# A nanobody against a phage tail protein

The starting design was a 118-residue nanobody modelled against a phage tail protein from a Pseudomonadota bacterium, where it sat mostly on loops. All structures and binding effects described here came from computation rather than measurement.

Target sequence: MIYRNFYKTISDGTIDLDSDTIKVMLCDGSYVPDISHEFKSHITGEVTGTGYTAGGATLANKSIVLDGNESKFDADDVIWGGSTLTARFAVMYASTGVDATSPLIGVWDFGSDKSTNNSAFELTWSSTGILRFKAAA

Starting nanobody: QVQLVESGGGLVQPGGSLRLSCAASGFTFSNYIMNWYRQVPGQGLEWVTSIFPFGFTRYADSVKGRFTVSRDNPKSTVSLQMNSLKPEDTGVYYCMAVTLRDENNRHWGQGTQVTVSS

A model of the two together, with the target as the first chain:
Amino acid sequence: MIYRNFYKTISDGTIDLDSDTIKVMLCDGSYVPDISHEFKSHITGEVTGTGYTAGGATLANKSIVLDGNESKFDADDVIWGGSTLTARFAVMYASTGVDATSPLIGVWDFGSDKSTNNSAFELTWSSTGILRFKAAA
Amino acid sequence: QVQLVESGGGLVQPGGSLRLSCAASGFTFSNYIMNWYRQVPGQGLEWVTSIFPFGFTRYADSVKGRFTVSRDNPKSTVSLQMNSLKPEDTGVYYCMAVTLRDENNRHWGQGTQVTVSS
């Protein structure tokens, strides 16, 4: 799910997916995804646990490329090694280091609680990329 | 050398108005999100408002409808129009700059005193 405000922030140049600091945080099932949430300060239920640092992980090796009639945003998979945590959602956002000014991008629902016990928690992005922007026909 | 210099503070009666200004230098102002914070006596530092490079604004609930933030990118200034001031608005107001380019990069001004008292 893409947060509604992301269409504004990407369109007006507030977010540059390629050059900005983009992070992914993990949330437990107490978070209720809400398309109208705009900033990291609206997010509740961030996980705690061994191997996880508040705020989540920074995306590495981001790219934006053309793929047919679409633009594809992609990055390296994200791994929390040696982790002990339970998460239901991944929330992606652009970060200023200040929650009130860190705009949200999207939330991915794992469909159920996913747990680790001193093991790797891994977010594996689709082979077709993290986000795709399709040209209208 | 980065500098943020606040001005426009002072003593005002309840219900009055003040306009704060923050002059910035030493960085590309148009790439930064500008913020106002305040230090209220006996409380911690409180976020007041933010304005994004293209004019998107956010306000703390306590100031919505009373305060208006604006920016002038050519002049590298951000302003805070404060109306209907209350004694609880008393504090030192700070200008602060952050950027999405580097989440560890932030700059603070020295502050300007606002006192709301009868």
């Amino acid at each position: 799910m893409i947060y509604r405000n992301f269409y504004k922030t990407i369109s007006d140049g507030t977010i540059d997916l390629d050059s900005d600091t983009i992070k992914v945080m993990l949330c437990d099932g107490s978070y209720v995804p809400d398309i109208s949430h705009e900033f990291k300060s609206h997010i509740t239920g961030e996980v705690t646990g061994t191997g996880y640092t508040a705020g989540g992980a920074t995306l590495a090796n981001k790219s934006i490329v053309l793929d047919g009639n679409e633009s594809k945003f992609d990055a390296d998979d994200v791994i929390w090694g040696g982790s002990t945590l339970t998460a239901r959602f991944a929330v992606m956002y652009a970060s200023t280091g200040v929650d009130a000014t860190s705009p949200l991008i999207g939330v991915w629902d794992f469909g159920s609680d996913k747990s680790t016990n001193n093991s790797a928690f891994e977010l594996t992005w689709s082979s077709t990329g993290i986000l795709r922007f399709k040209a209208a026909a | 050398q980065v500098q943020l210099v606040e001005s426009g503070g002072g003593l005002v009666q309840p219900g009055g108005s003040l306009r704060l200004s923050c002059a910035a230098s030493g960085f590309t102002f148009s790439n930064y999100i500008m913020n106002w914070y305040r230090q209220v006596p006996g409380q911690g530092l409180e976020w007041v408002t933010s304005i994004f490079p293209f004019g998107f604004t956010r306000y703390a609930d306590s100031v919505k409808g009373r305060f208006t933030v604006s920016r002038d990118n050519p002049k590298s200034t951000v302003s805070l129009q404060m109306n209907s001031l209350k004694p609880e608005d008393t504090g030192v107001y700070y200008c602060m700059a952050v950027t999405l380019r580097d989440e560890n990069n932030r700059h603070w001004g020295q502050g300007t005193q606002v006192t709301v008292s009868s």

Residues were numbered sequentially along each chain, not by an antibody scheme. In CDR2, Phe52, Phe54, Phe56 and Arg58 covered a patch around the target's Thr14 and Phe39. In CDR3, Leu100 lay against target Ala94 to Thr96, while Arg101 and Glu103 formed salt bridges with target Asp20 and Lys23, respectively. The binder's Ile33 and Trp47 rested on target Thr101 and Ala100.

Variant 1. Computed for asparagine in place of Arg58 and isoleucine in place of Leu100: far weaker binding than the starting design. Arg58 had hydrogen-bonded to the backbone of target Ala100, and Leu100 had paired its backbone with target Thr21. No reliable pose emerged to separate the two effects.

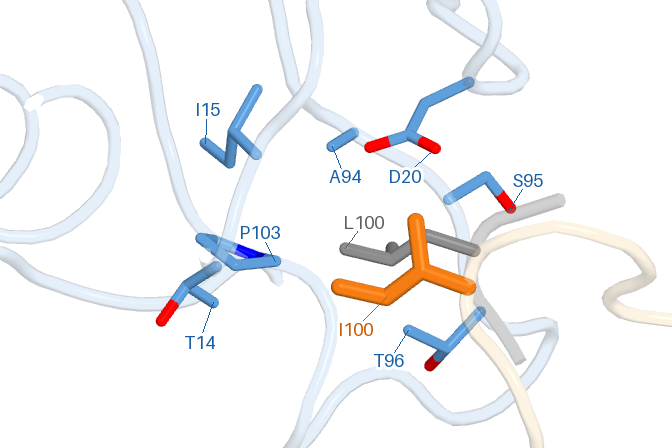
Isoleucine (orange) in place of Leu100 (gray), with target residues including Asp20, Ala94 and Thr96 in blue. Here and below, any dashes link polar atoms that lie close in one sampled model; a bond that most other predictions lack is treated as absent in the text.

Variant 2. With tyrosine in place of Glu103 and leucine in place of Arg106, the starting design was predicted to suffer a large loss of binding. The variant could not be placed with confidence, but neither new side chain could have reproduced the old interactions: a salt bridge to target Lys23 and a hydrogen bond to the backbone of target Gly97.

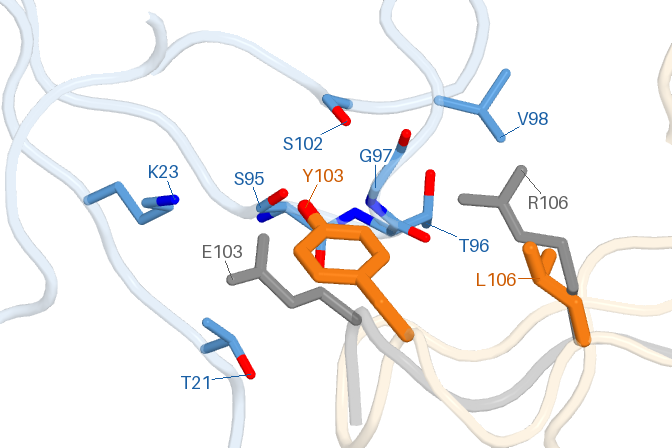
Tyrosine in place of Glu103 and leucine in place of Arg106, laid onto the earlier pose near target Lys23 and Gly97.

Variant 3. Built with arginine in place of Phe54 and leucine in place of Phe56, this variant was predicted to bind more strongly than the start and became the current lead. Arg54 kept the ring's contacts with target Asp12 and Gly13, lost Thr14, and added a hydrogen bond to the Asp12 backbone. Leu56 only grazed target Lys8 and Phe39, where Phe56 had packed, and Leu100 lost contact with target Thr14. The new polar contact may have outweighed the lost packing.

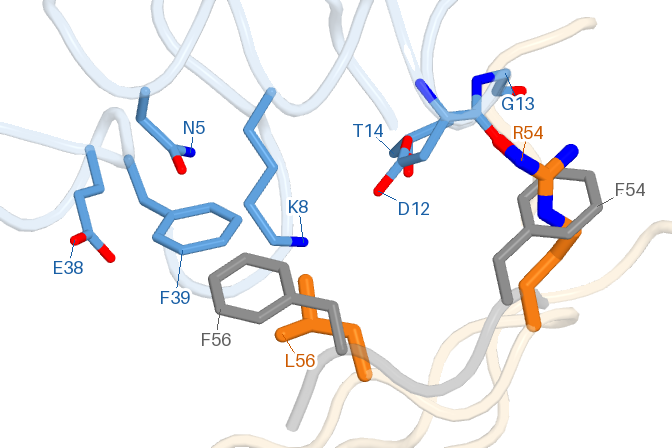
Arginine in place of Phe54 and leucine in place of Phe56, near target Lys8, Asp12 and Phe39.

Variant 4. Arginine in place of Leu100, with glutamine in place of Asp102, gave much weaker computed binding than the current lead. Asp102 had scarcely reached target Thr21, whereas Leu100 had nestled among target Asp20, Ala94, Ser95 and Thr96. A long, charged side chain may have fitted poorly there, though no dependable pose confirmed this.

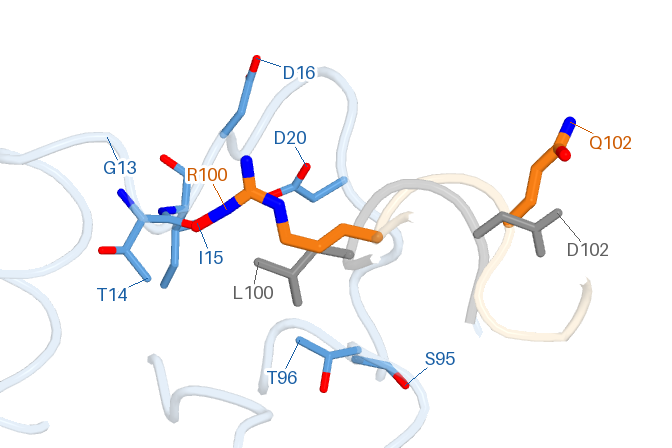
Arginine in place of Leu100 and glutamine in place of Asp102, near target Asp16, Asp20 and Thr96.

Variant 5. With lysine in place of Arg54, the expected result was essentially no change in binding, and the current lead stayed. Lysine lost the hydrogen bond to target Asp12 and only brushed that residue and Gly13, suggesting that the bond mattered less than it had seemed to.

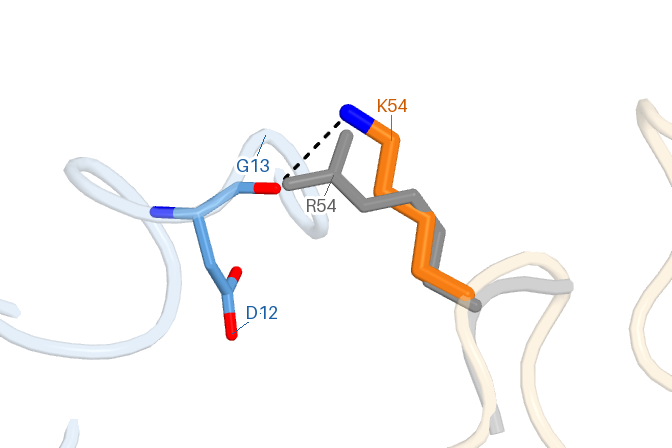
Lysine in place of Arg54, beside target Asp12 and Gly13.

Variant 6. Built from the current lead with histidine in place of Thr99, this variant was by far the weaker predicted binder. Thr99 had only skimmed target Ser95 and Thr96, and the new pose was uncertain, so the contacts did not explain the loss. The bulkier ring may have disturbed the shape of CDR3.

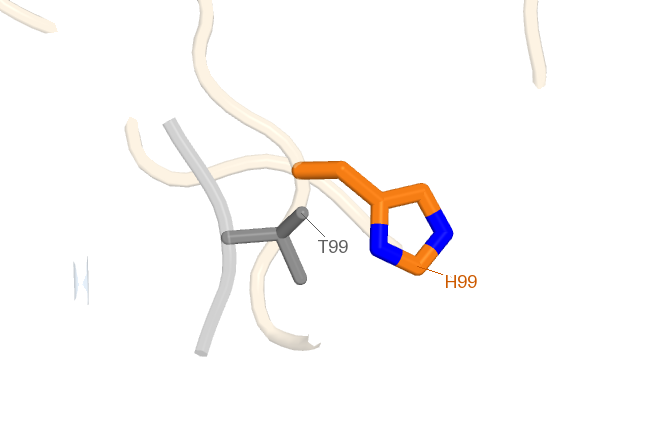
Histidine in place of Thr99, with no target residue near enough to be drawn.

Variant 7. Computed for valine in place of Phe52 and isoleucine in place of Arg101: far weaker binding. Phe52 had spanned target Thr14, Phe39 and Thr101, while Arg101 in the current lead hardly touched target Ser19 to Thr21. Losing the aromatic ring was a plausible cause, but it was not tested alone and the pose was unreliable.

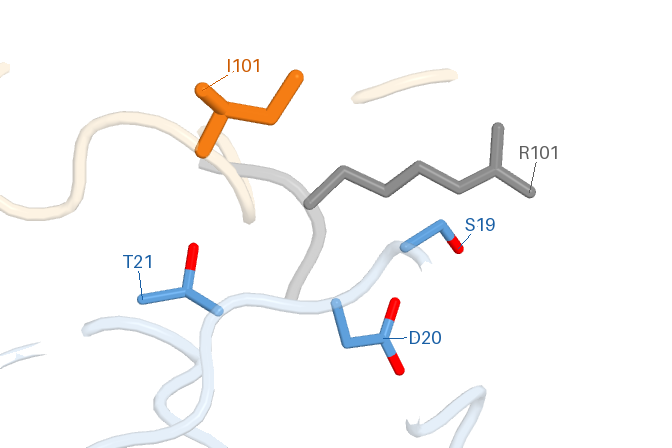
Isoleucine in place of Arg101, near target Ser19, Asp20 and Thr21.

Variant 8. Taking on serine in place of Val98 brought a predicted improvement in binding, and the mutation was carried forward. Valine had pressed against target Thr96, which serine barely reached, and the binder's Arg106 gained packing against target Gly97. A smaller, polar residue may have let CDR3 settle better.

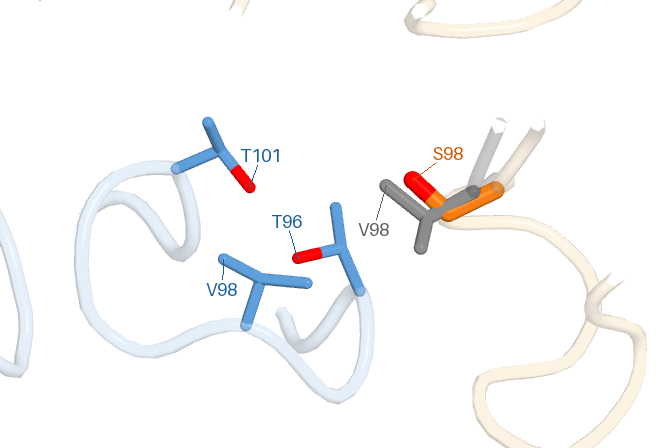
Serine in place of the binder's Val98, near the target's Thr96, Val98 and Thr101.

Variant 9. The variant with serine in place of Asp102 was modelled as a weaker binder than the current lead. Both side chains made only glancing contact with target Thr21, leaving the difference unexplained.

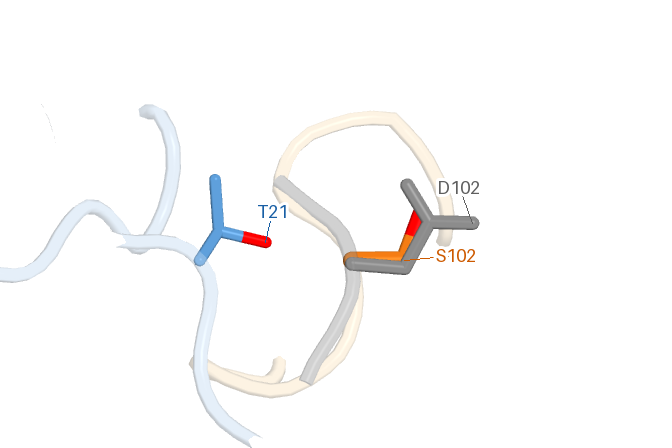
Serine in place of Asp102, beside target Thr21.

Variant 10. Weaker binding was computed for asparagine in place of Arg106. Arginine had lain against target Gly97 and hydrogen-bonded to its backbone. Asparagine merely brushed target Thr96 and was probably too short to bridge the gap.

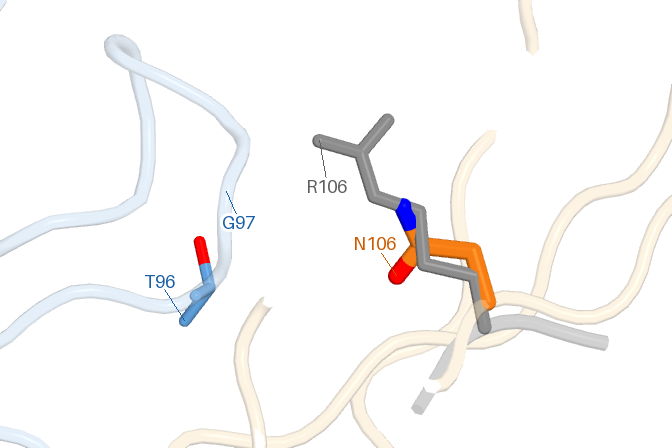
Asparagine in place of Arg106, near target Thr96 and Gly97.

Variant 11. With tyrosine in place of both Leu100 and Asp102, the predicted result was a large loss of binding. No trustworthy pose was found. The space that leucine had filled between target Asp20 and Ala94 to Thr96 may have been too tight for a ring, although the second tyrosine could also have contributed.

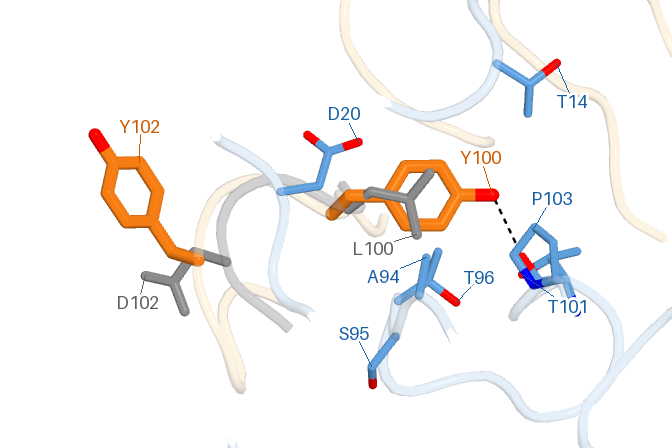
Tyrosine in place of Leu100 and Asp102, near target Asp20, Ala94 and Thr96.

Variant 12. Built with lysine in place of Arg54 and asparagine in place of Arg58, this variant was the stronger predicted binder and became the current lead. Lys54 rested against target Asp12 without the hydrogen bond, and Asn58 preserved arginine's contacts with target Phe39 and the Ala100 backbone. Phe52, Leu56 and Glu103 gained packing against target Pro103, Phe39 and Gly97, respectively, while Glu103 lost packing against target Lys23, and Arg106 against Gly97. Lys54 alone had been neutral earlier, so the shorter Asn58 may have helped CDR2 seat itself. In hindsight, Ile100 looked the likelier problem in variant 1.

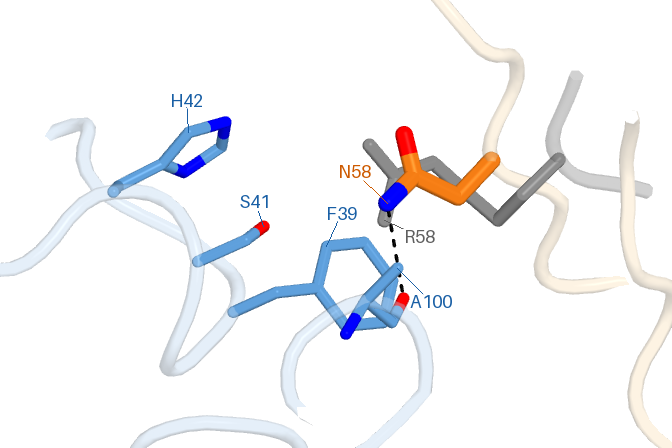
Asparagine in place of Arg58, near target Phe39, Ser41 and Ala100.

Variant 13. Computed for histidine in place of Lys54 and serine in place of Leu100: far weaker binding. Ser100 kept the backbone hydrogen bonds to target Thr21 and added a bond to Asp20, but no longer packed against Ala94 or Ser95. His54 only grazed target Asp12 and Gly13. Phe52, Leu56 and Glu103 also lost packing, though Ile33 and Arg106 gained some. Hydrogen bonding apparently could not replace leucine's nonpolar bulk, but histidine's share remained unknown.

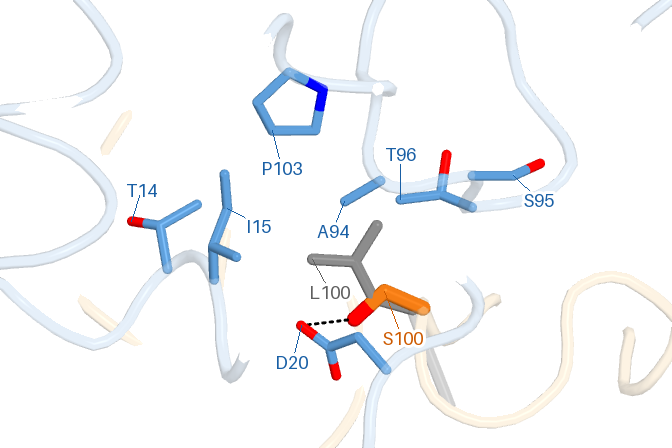
Serine in place of Leu100, near target Asp20, Ala94, Ser95 and Thr96.

Variant 14. With alanine in place of Ile33 and glycine in place of Arg101, a large loss of binding was predicted. Ile33 had hardly touched the target, whereas Arg101 by now hydrogen-bonded to target Ser19 and, through its backbone, to Thr21. Glycine may have removed side-chain contact and loosened the loop, but the pose was too uncertain to tell.

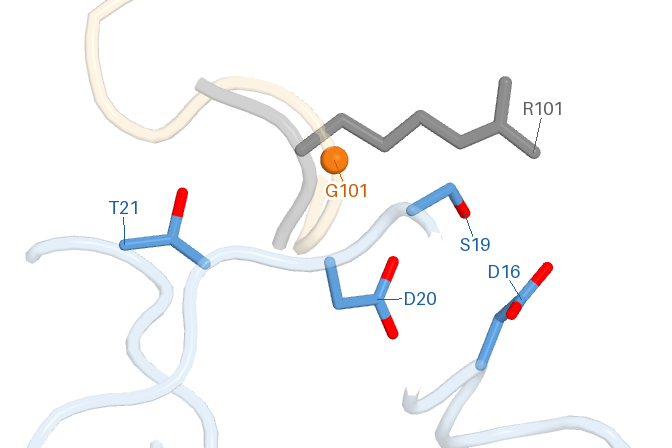
Glycine in place of Arg101, near target Asp16, Ser19, Asp20 and Thr21.

Variant 15. The variant with lysine in place of Arg101 and serine in place of Asp102 was modelled as stronger than the current lead, and both mutations were kept. Lys101 retained the bonds to target Ser19 and Thr21 and added salt bridges to Asp16 and Asp20. Ser102, like the aspartate, scarcely met target Thr21, and Glu103 lost its packing there. Since Ser102 alone had been unfavorable earlier, the gain probably came from lysine's compact positive tip reaching both carboxylates.

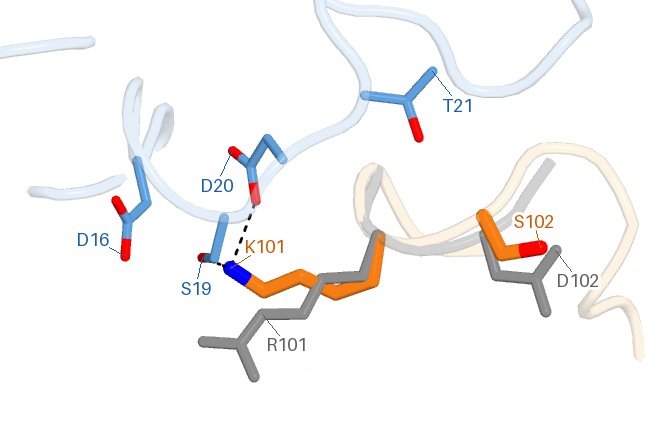
Lysine in place of Arg101 and serine in place of Asp102, near target Asp16, Ser19 and Asp20.

Variant 15 was the best design overall, with a confidently modelled interface and far stronger predicted binding than the start. It carried Lys54, Leu56, Asn58, Ser98, Lys101 and Ser102.

Final nanobody: QVQLVESGGGLVQPGGSLRLSCAASGFTFSNYIMNWYRQVPGQGLEWVTSIFPKGLTNYADSVKGRFTVSRDNPKSTVSLQMNSLKPEDTGVYYCMASTLKSENNRHWGQGTQVTVSS

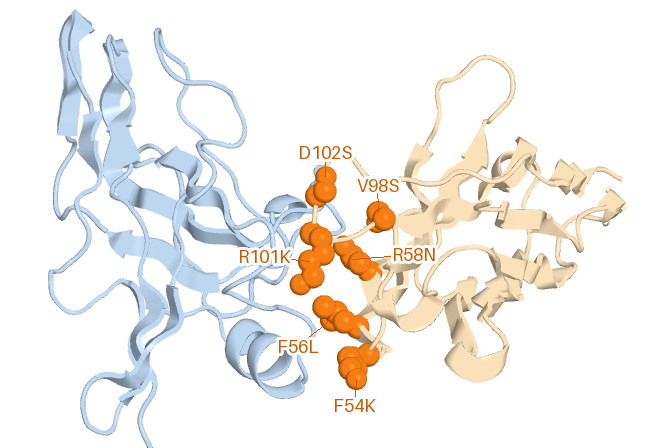
The final complex, with the target pale blue, the binder pale orange and side chains that differ from the start as orange spheres.

The predictions favored a CDR3 with leucine at 100, packed against target Ala94 to Thr96 and backbone-paired with Thr21. Around it they favored lysine at 101 for target Asp16 and Asp20, glutamate at 103 for target Lys23, a long hydrogen-bond donor at 106 and a small serine at 98. In CDR2, the preferred design placed an aromatic ring at 52, leucine at 56 and asparagine at 58 against target Phe39, while either lysine or arginine served at 54. The single mutations to avoid were histidine at 99, asparagine at 106 and serine alone at 102. Every variant that replaced Phe52, Leu100 or Glu103 was predicted to bind far more weakly, though each also carried a second mutation.